# A nanobody at a strand edge of a YjcQ family protein

A tryptophan, presented on a β-strand, is the landmark of this site on the YjcQ family protein from Faecalibaculum rodentium. The starting nanobody gathered several side chains around it and laid CDR3 along a neighbouring strand. Nothing here rests on measurement: every structure and every effect on binding is a prediction.

Target sequence: MYRKRKGSKSMAKDDYFVLVYKVLSYLYACLKKGKDVTPEMLDRHGPIFQGVPEKYYVYIFRNLIDGKYIKGPFIAEYEDKTEVWKVDESTITPEGISYLMDNSTIEKVKQFLKDIKDVVPGI

Starting nanobody: QVQLQESGGGLVQAGGSLRLSCAASERTLSLYDVGWFRQAPGREREFLAQIKWIDNPTYYAESVKDRTTISRDNAKNTVYLEMNNLNADDTGIYFCAAWRPVGPGSGILRVYWGQGTQVTVSS

The predicted pose of the binder on its target:
């Protein structure tokens, strides 16, 4: 059992690893099906990130990019703001696939994939 | 530090055309990706077009690509946006931006924005 999270049940929706695995599993599903990323799916206000503060949304993408788990998007920094650009160009990398498959939260990923089949066209 | 100034905005008749200029001072734009964005009242900023610094590849938002051209004149340190067949939905503040990675291979972009120029399309 993971020692990294305390109270995982109470924080499951906005937990860092849950959000990361939802993003990676969605991108992997798109890759396997040969489908384009739907911009709404990864949008800050979309199904994965609804209710997530902008700074946390940026933090998640920064770590995905820095960890080489995805490529395509950029972190755009300007004087008083930081944003994620080109989110719909996201592609999971082999490193991201390995990360996704090595984690004990695989059951959460399986359920998420079932949930999004009915919401995202072509998956 | 890059200082950008847009010009060429104003009142335009529906069905007409616009030509906007983005001129830089203190730094040459030839080493930057440059893009044009717009923001209508009550809406979020929208990407229109970009031109990359290496060999000047151009990219356009799907919604405007059939009537929009971005170009670069390095001798004048200026990037241009031409847009034809204007309609009322094209009304807004048009911004240019220039960006490049903060370091080699970085997923973080340092972005510099212009002040914006108003374009109003009358029917």
């Amino acid at each position: 059992m993971y020692r990294k999270r305390k109270g995982s049940k109470s924080m499951a929706k906005d937990d860092y690893f849950v959000l990361v695995y939802k993003v990676l599993s969605y991108l992997y599903a798109c890759l396997k099906k040969g489908k384009d990323v739907t911009p709404e799916m990864l949008d800050r206000h979309g199904p994965i990130f609804q209710g997530v503060p902008e700074k946390y949304y940026v933090y998640i993408f920064r770590n995905l990019i820095d960890g080489k788990y995805i490529k395509g998007p950029f972190i755009a920094e300007y004087e008083d703001k930081t944003e994620v650009w080109k989110v719909d160009e996201s592609t999971i990398t082999p490193e991201g696939i390995s990360y996704l498959m090595d984690n004990s939260t695989i059951e959460k990923v399986k359920q998420f994939l079932k949930d999004i089949k009915d919401v995202v066209p072509g998956i | 530090q890059v200082q950008l100034q847009e010009s060429g905005g104003g009142l335009v008749q529906a069905g007409g055309s616009l030509r906007l200029s983005c001129a830089a001072s203190e730094r040459t734009l030839s080493l930057y990706d440059v893009g044009w964005f717009r923001q209508a009242p009550g809406r979020e900023r929208e990407f229109l077009a970009q031109i990359k610094w290496i060999d000047n590849p151009t990219y356009y938002a799907e919604s405007v690509k059939d009537r929009t051209t971005i170009s670069r004149d390095n001798a004048k340190n200026t990037v241009y946006l031409e847009m034809n067949n204007l309609n009322a939905d094209d009304t807004g503040i048009y911004f240019c931006a220039a960006w490049r990675p903060v370091g080699p291979g970085s997923g973080i972009l340092r972005v510099y924005w212009g002040q914006g120029t108003q374009v109003t399309v009358s029917s």

Numbering runs sequentially along each chain, without an antibody scheme. The tryptophan, target W85, met nanobody F37, W99, L109, V111 and W113. Nanobody G107, L109 and V111 made backbone hydrogen bonds to the target strand spanning F74 to Y78, with the helix carrying R62, I65 and D66 alongside. Each variant was built on, and compared with, the best design so far, the incumbent.

## The paired strands

The first variant combined G107->N, I108->T and L109->I. G107 had bonded to the backbone of target I75, I108 had rested against R62 and E77, and L109 against F74 and W85. Against the starting design, the trio was predicted to give a better binder, and all three mutations were carried forward. The backbone pairing survived, while N107 reached target I65, T108 lay on I75 and E77, and I109 added A76. The β-branched threonine and isoleucine suit a strand, though no mutation could be credited alone.

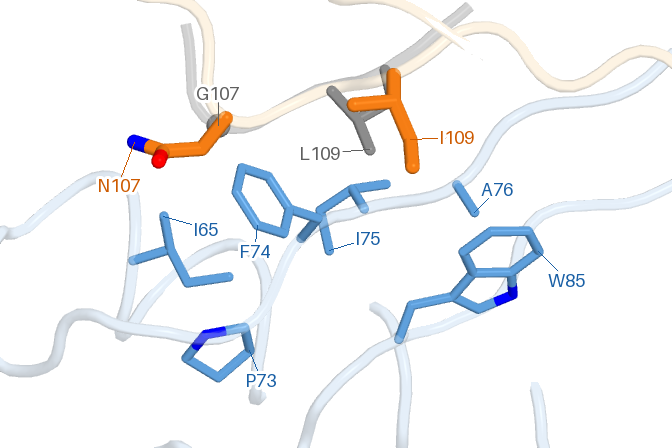
L109->I and G107->N near target I65, F74, I75 and W85, with old side chains gray, new ones orange and target residues blue. In every panel, a dashed line is a polar contact in that particular model; the discussion ignores those that don't recur across predictions.

Next came T108->W and I109->M, replacing the threonine on target I75 and E77 and the isoleucine on F74, A76 and W85. Predicted binding went down. W108 added target R62 and nanobody W99 picked up F74, but M109 lost A76 and W85. Giving up both β-branched residues may have loosened the strand.

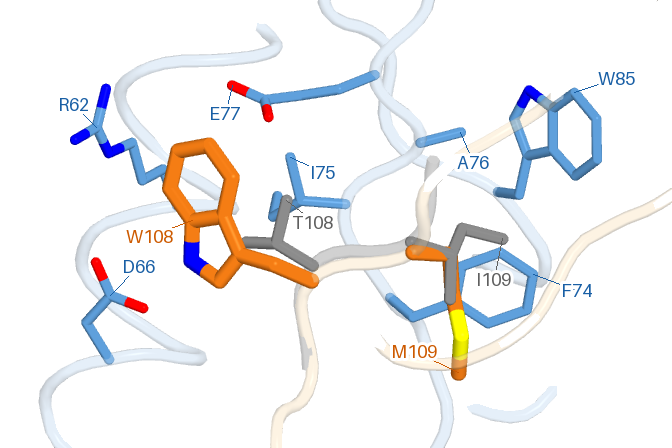
I109->M and T108->W beside target R62, F74, E77 and W85.

## The flanks of the site

Q50->K altered a CDR2 residue that only grazed target K86, while N107->G removed the side chain on I65. All told, this variant was predicted to bind far more weakly, and it had no dependable docked position. Glycine had been tolerated in the starting design, so repulsion between K50 and target K86 is a reasonable suspect.

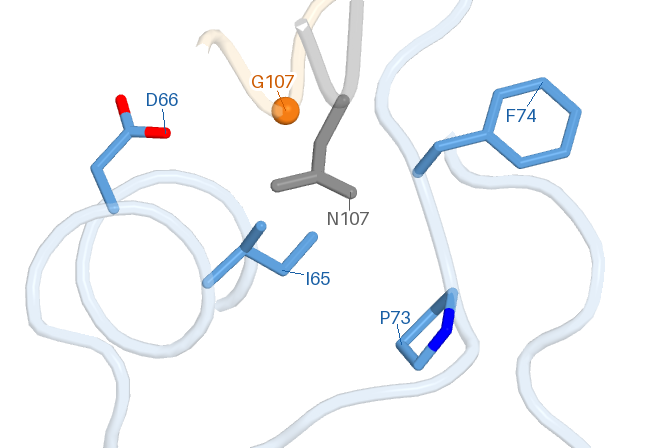
N107->G near target I65, D66 and F74.

N107->V, I109->L and R110->G changed the residues on target I65, on the F74/A76/W85 patch and in a salt bridge with E77, respectively. Together they made computed binding much weaker, leaving the placement uncertain. Leucine had already served at 109, which points towards valine at 107 or the flexible, uncharged glycine at 110.

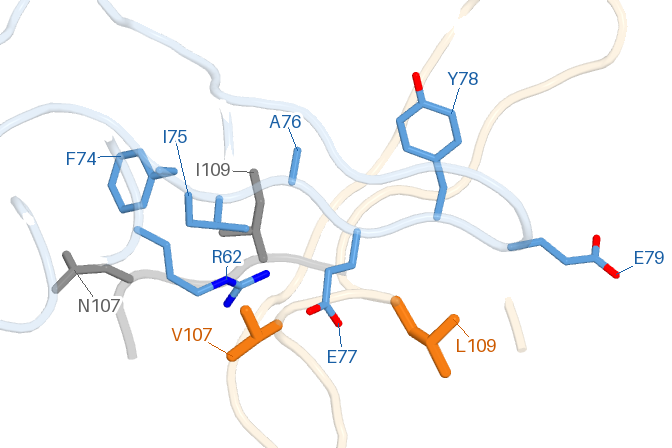
I109->L and N107->V, overlaid on the incumbent's pose, near target F74, I75 and E77.

T108->W, R110->K and V111->K involved two neighbours of target E77 and the valine tucked against A76, Y78 and W85. Against the incumbent, they were predicted to leave a far poorer binder, with no reliable complex. Burying a lysine among those aromatic rings would probably be costly.

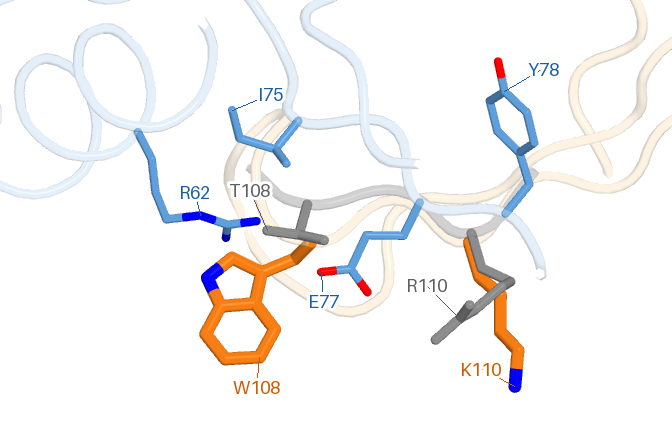
T108->W and R110->K, overlaid on the incumbent's pose, beside target R62, I75 and E77.

N107->A, T108->N and R110->P replaced the side chains meeting target I65, I75 and E77. Predicted binding fell steeply, and the nanobody found no settled position. Proline cannot form the salt bridge and fits poorly in a paired strand, so it may have been the main burden.

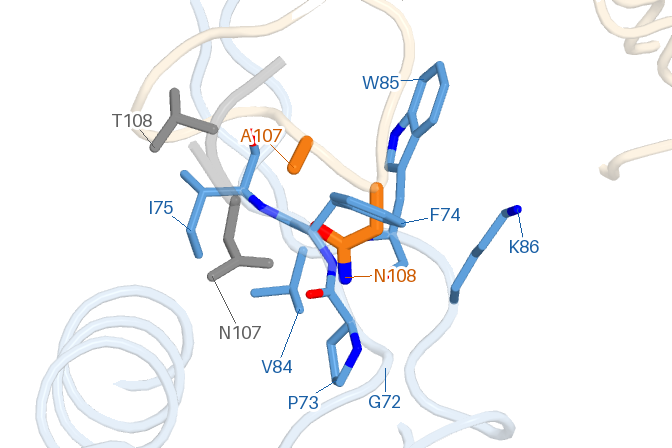
N107->A and T108->N, overlaid on the incumbent's pose, near target P73, F74 and I75.

## The aromatic face

T108->I and I109->N exchanged polarity between the residue on target I75 and E77 and the one on F74, A76 and W85. Overall, the variant was expected to bind far more weakly, and no trustworthy arrangement emerged. Isoleucine had occupied 108 at the start, making the polar asparagine on a hydrophobic patch the likelier cause.

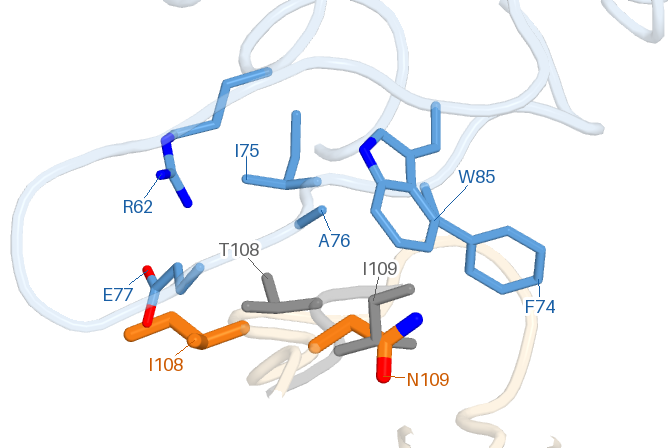
I109->N and T108->I, overlaid on the incumbent's pose, beside target F74, A76, E77 and W85.

N107->S, R110->H and V111->W altered the contacts with target I65, with E77, and with A76, Y78 and W85. They made modelled binding much weaker, without a credible docking. Tryptophan may have overfilled the valine's niche, and histidine is a short, mostly neutral substitute for arginine.

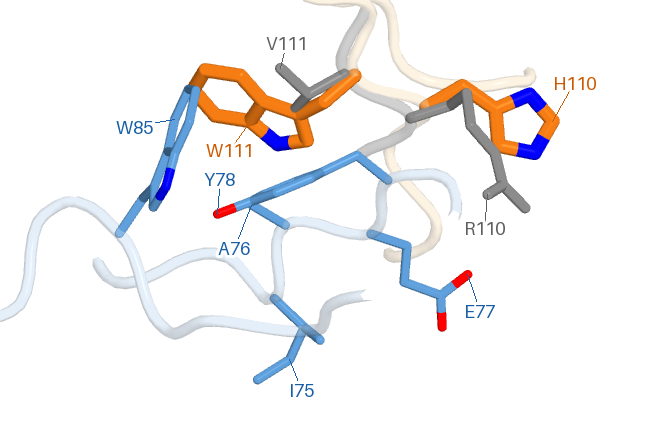
V111->W and R110->H, overlaid on the incumbent's pose, beside target E77, Y78 and W85.

I109->S and R110->K changed the isoleucine on the aromatic patch and the arginine paired with target E77. Relative to the incumbent, the prediction was a poorer binder. S109 kept the backbone bonds and target F74 but lost A76 and W85, and K110 scarcely reached E77. Nanobody W99 and V102 gained contact with F74, and N107 bonded to target D66, apparently without offsetting the lost packing and salt bridge.

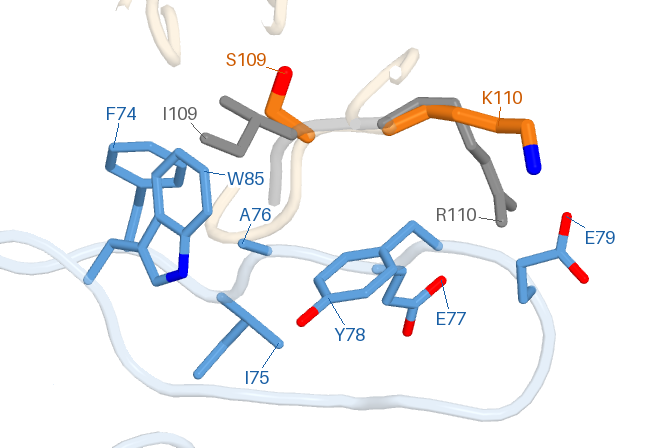
I109->S and R110->K beside target F74, E77 and W85.

I109->F and V111->Q replaced two residues that shared target A76 and W85. Computed binding dropped sharply, and the complex could not be placed with confidence. Glutamine's amide seems ill suited to the hydrophobic niche at 111, though the phenylalanine's part was not separable.

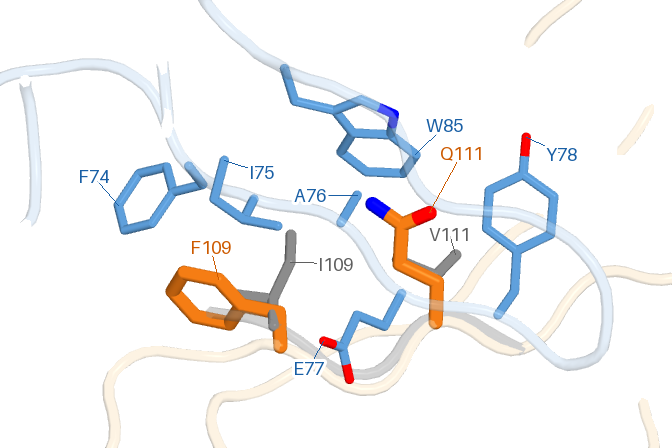
I109->F and V111->Q, overlaid on the incumbent's pose, beside target F74, Y78 and W85.

## The helix side

N107->K and T108->D put charges where asparagine had touched target I65 and threonine I75 and E77. On the whole, the variant was predicted to bind much more weakly, with no convincing pose. An aspartate next to target E77 would plausibly be repelled.

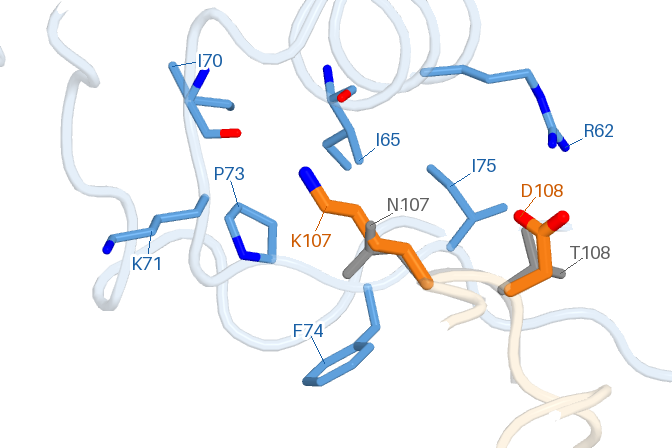
N107->K and T108->D, overlaid on the incumbent's pose, near target R62, I65 and I75.

## The strand centre and the outlying loops

D55->E changed a CDR2 residue with no persistent target contact, and I109->L the residue on F74, A76 and W85. They made predicted binding essentially no different, so the incumbent stayed. E55 remained clear of the target, L109 kept F74 and W85 but not A76, and nanobody W113 lost W85. Leucine and isoleucine therefore looked roughly interchangeable here.

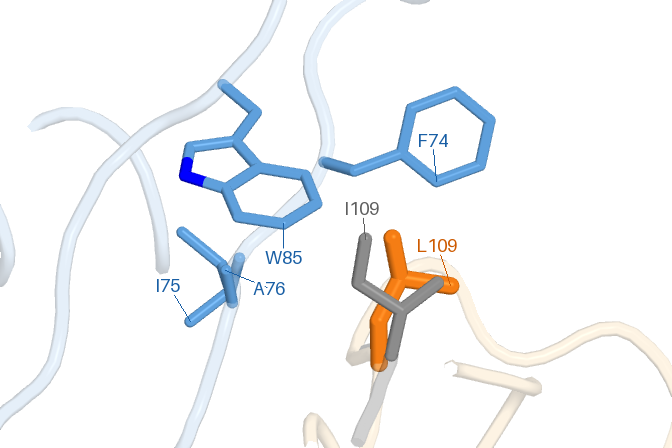
I109->L beside target F74, A76 and W85.

L31->R, at a CDR1 position making no regular contact, came with I109->Y, again on the F74/A76/W85 patch. Against the incumbent, the pair was predicted to give a far better binder, and both mutations were kept. R31 made no lasting contact. Y109 held the backbone bonds and target F74 but gave up A76 and W85, while nanobody W99 gained F74 and T108 formed a hydrogen bond to target R62. Aromatic packing around F74 and that new bond may explain the gain. However, M109 and S109 had shifted the packing similarly in poorer variants, and an indirect effect of R31 cannot be excluded.

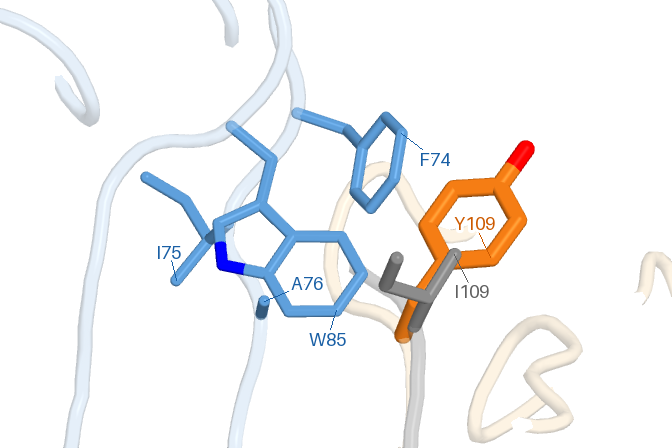
I109->Y beside target F74, A76 and W85.

## Along the CDR3 strand

N107->T and V111->L changed the residues on target I65 and on A76, Y78 and W85. Predicted binding moved far downward. Yet both kept their contacts, and T107 added a hydrogen bond to target D66, so the contacts do not explain the loss. Leucine may simply have fitted the niche less well.

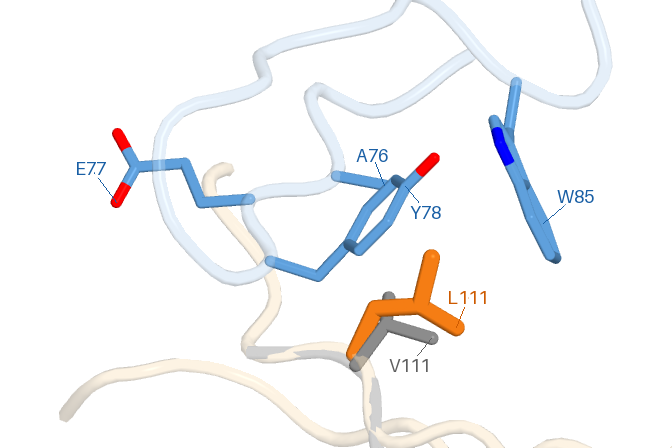
V111->L beside target A76, Y78 and W85.

N107->S, Y109->F and R110->N altered the partners of target I65, F74 and E77. Altogether, the variant was computed to bind far more weakly and lacked a well-defined placement. Losing the salt bridge is a plausible cause, so this says little about the tyrosine hydroxyl alone.

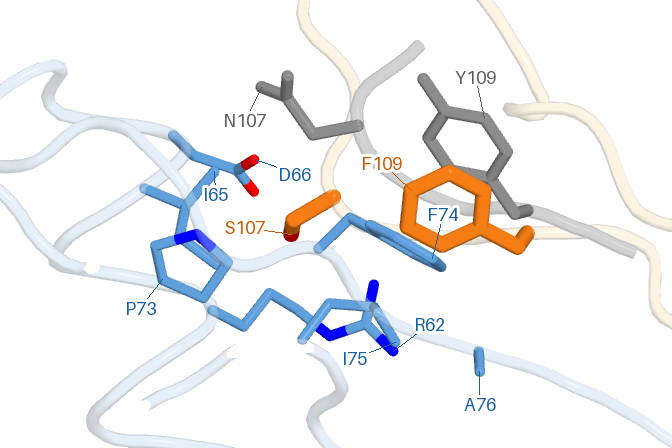
Y109->F and N107->S, overlaid on the incumbent's pose, near target I65, D66 and F74.

P101->R changed a CDR3 residue with no stable contact, alongside N107->T on target I65 and Y109->L on F74. These made predicted binding weaker. R101 reached F74, T107 kept I65, and L109 touched F74 and W85. But nanobody W99 left F74, and the hydrogen bonds from T108 to target R62 and from Q50 to target K86 disappeared, consistent with tyrosine supporting the surrounding contacts. The milder loss with T107 here also hints that L111 contributed to the earlier fall.

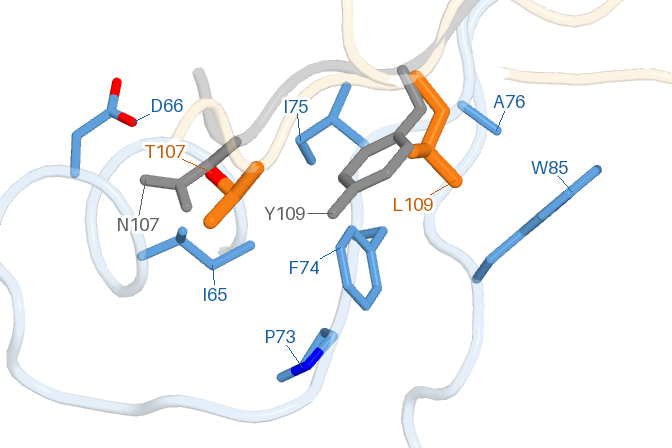
Y109->L and N107->T near target I65, F74 and W85.

T108->S, Y109->D and V111->G replaced the residues on target R62, I75 and E77, on F74, and on A76, Y78 and W85. Compared with the incumbent, they were predicted to leave a much poorer binder, with no secure docking. Stripping away so much nonpolar surface and placing a charge by F74 probably undermined the strand pairing.

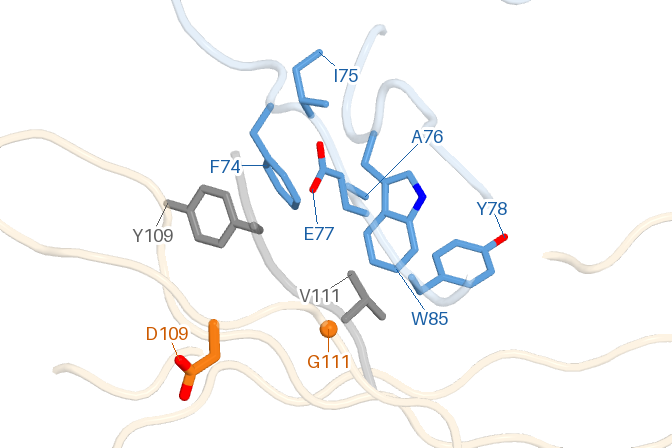
V111->G and Y109->D, overlaid on the incumbent's pose, beside target F74, Y78 and W85.

## What the site asks of a binder

The best design carried L31->R, G107->N, I108->T and L109->Y. It was predicted to bind far better than the start, with a confidently modelled interface.

Final nanobody: QVQLQESGGGLVQAGGSLRLSCAASERTLSRYDVGWFRQAPGREREFLAQIKWIDNPTYYAESVKDRTTISRDNAKNTVYLEMNNLNADDTGIYFCAAWRPVGPGSNTYRVYWGQGTQVTVSS

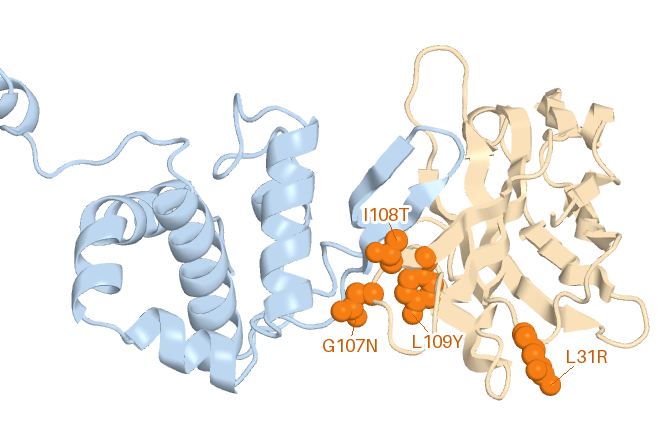
The final complex, with the target pale blue, the nanobody pale orange and the side chains that differ from the start as orange spheres.

The predictions favor a CDR3 strand whose backbone, at 107, 109 and 111, pairs with target I75 and E77. Along it, they favor asparagine at 107 against I65, threonine at 108 bonding to R62, tyrosine at 109 on F74, arginine at 110 bridging to E77, and a compact valine at 111 against A76, Y78 and W85. Nanobody F37, W99 and W113 supply aromatic cover for target W85, and Q50 offers K86 a neutral hydrogen-bond partner.

They disfavor small polar or charged residues at 109, acid at 108 and lysine at 50, and every variant that replaced R110 or V111 fared worse. Because mutations always came in groups, these preferences remain inferences, and extra contacts alone did not guarantee better predicted binding.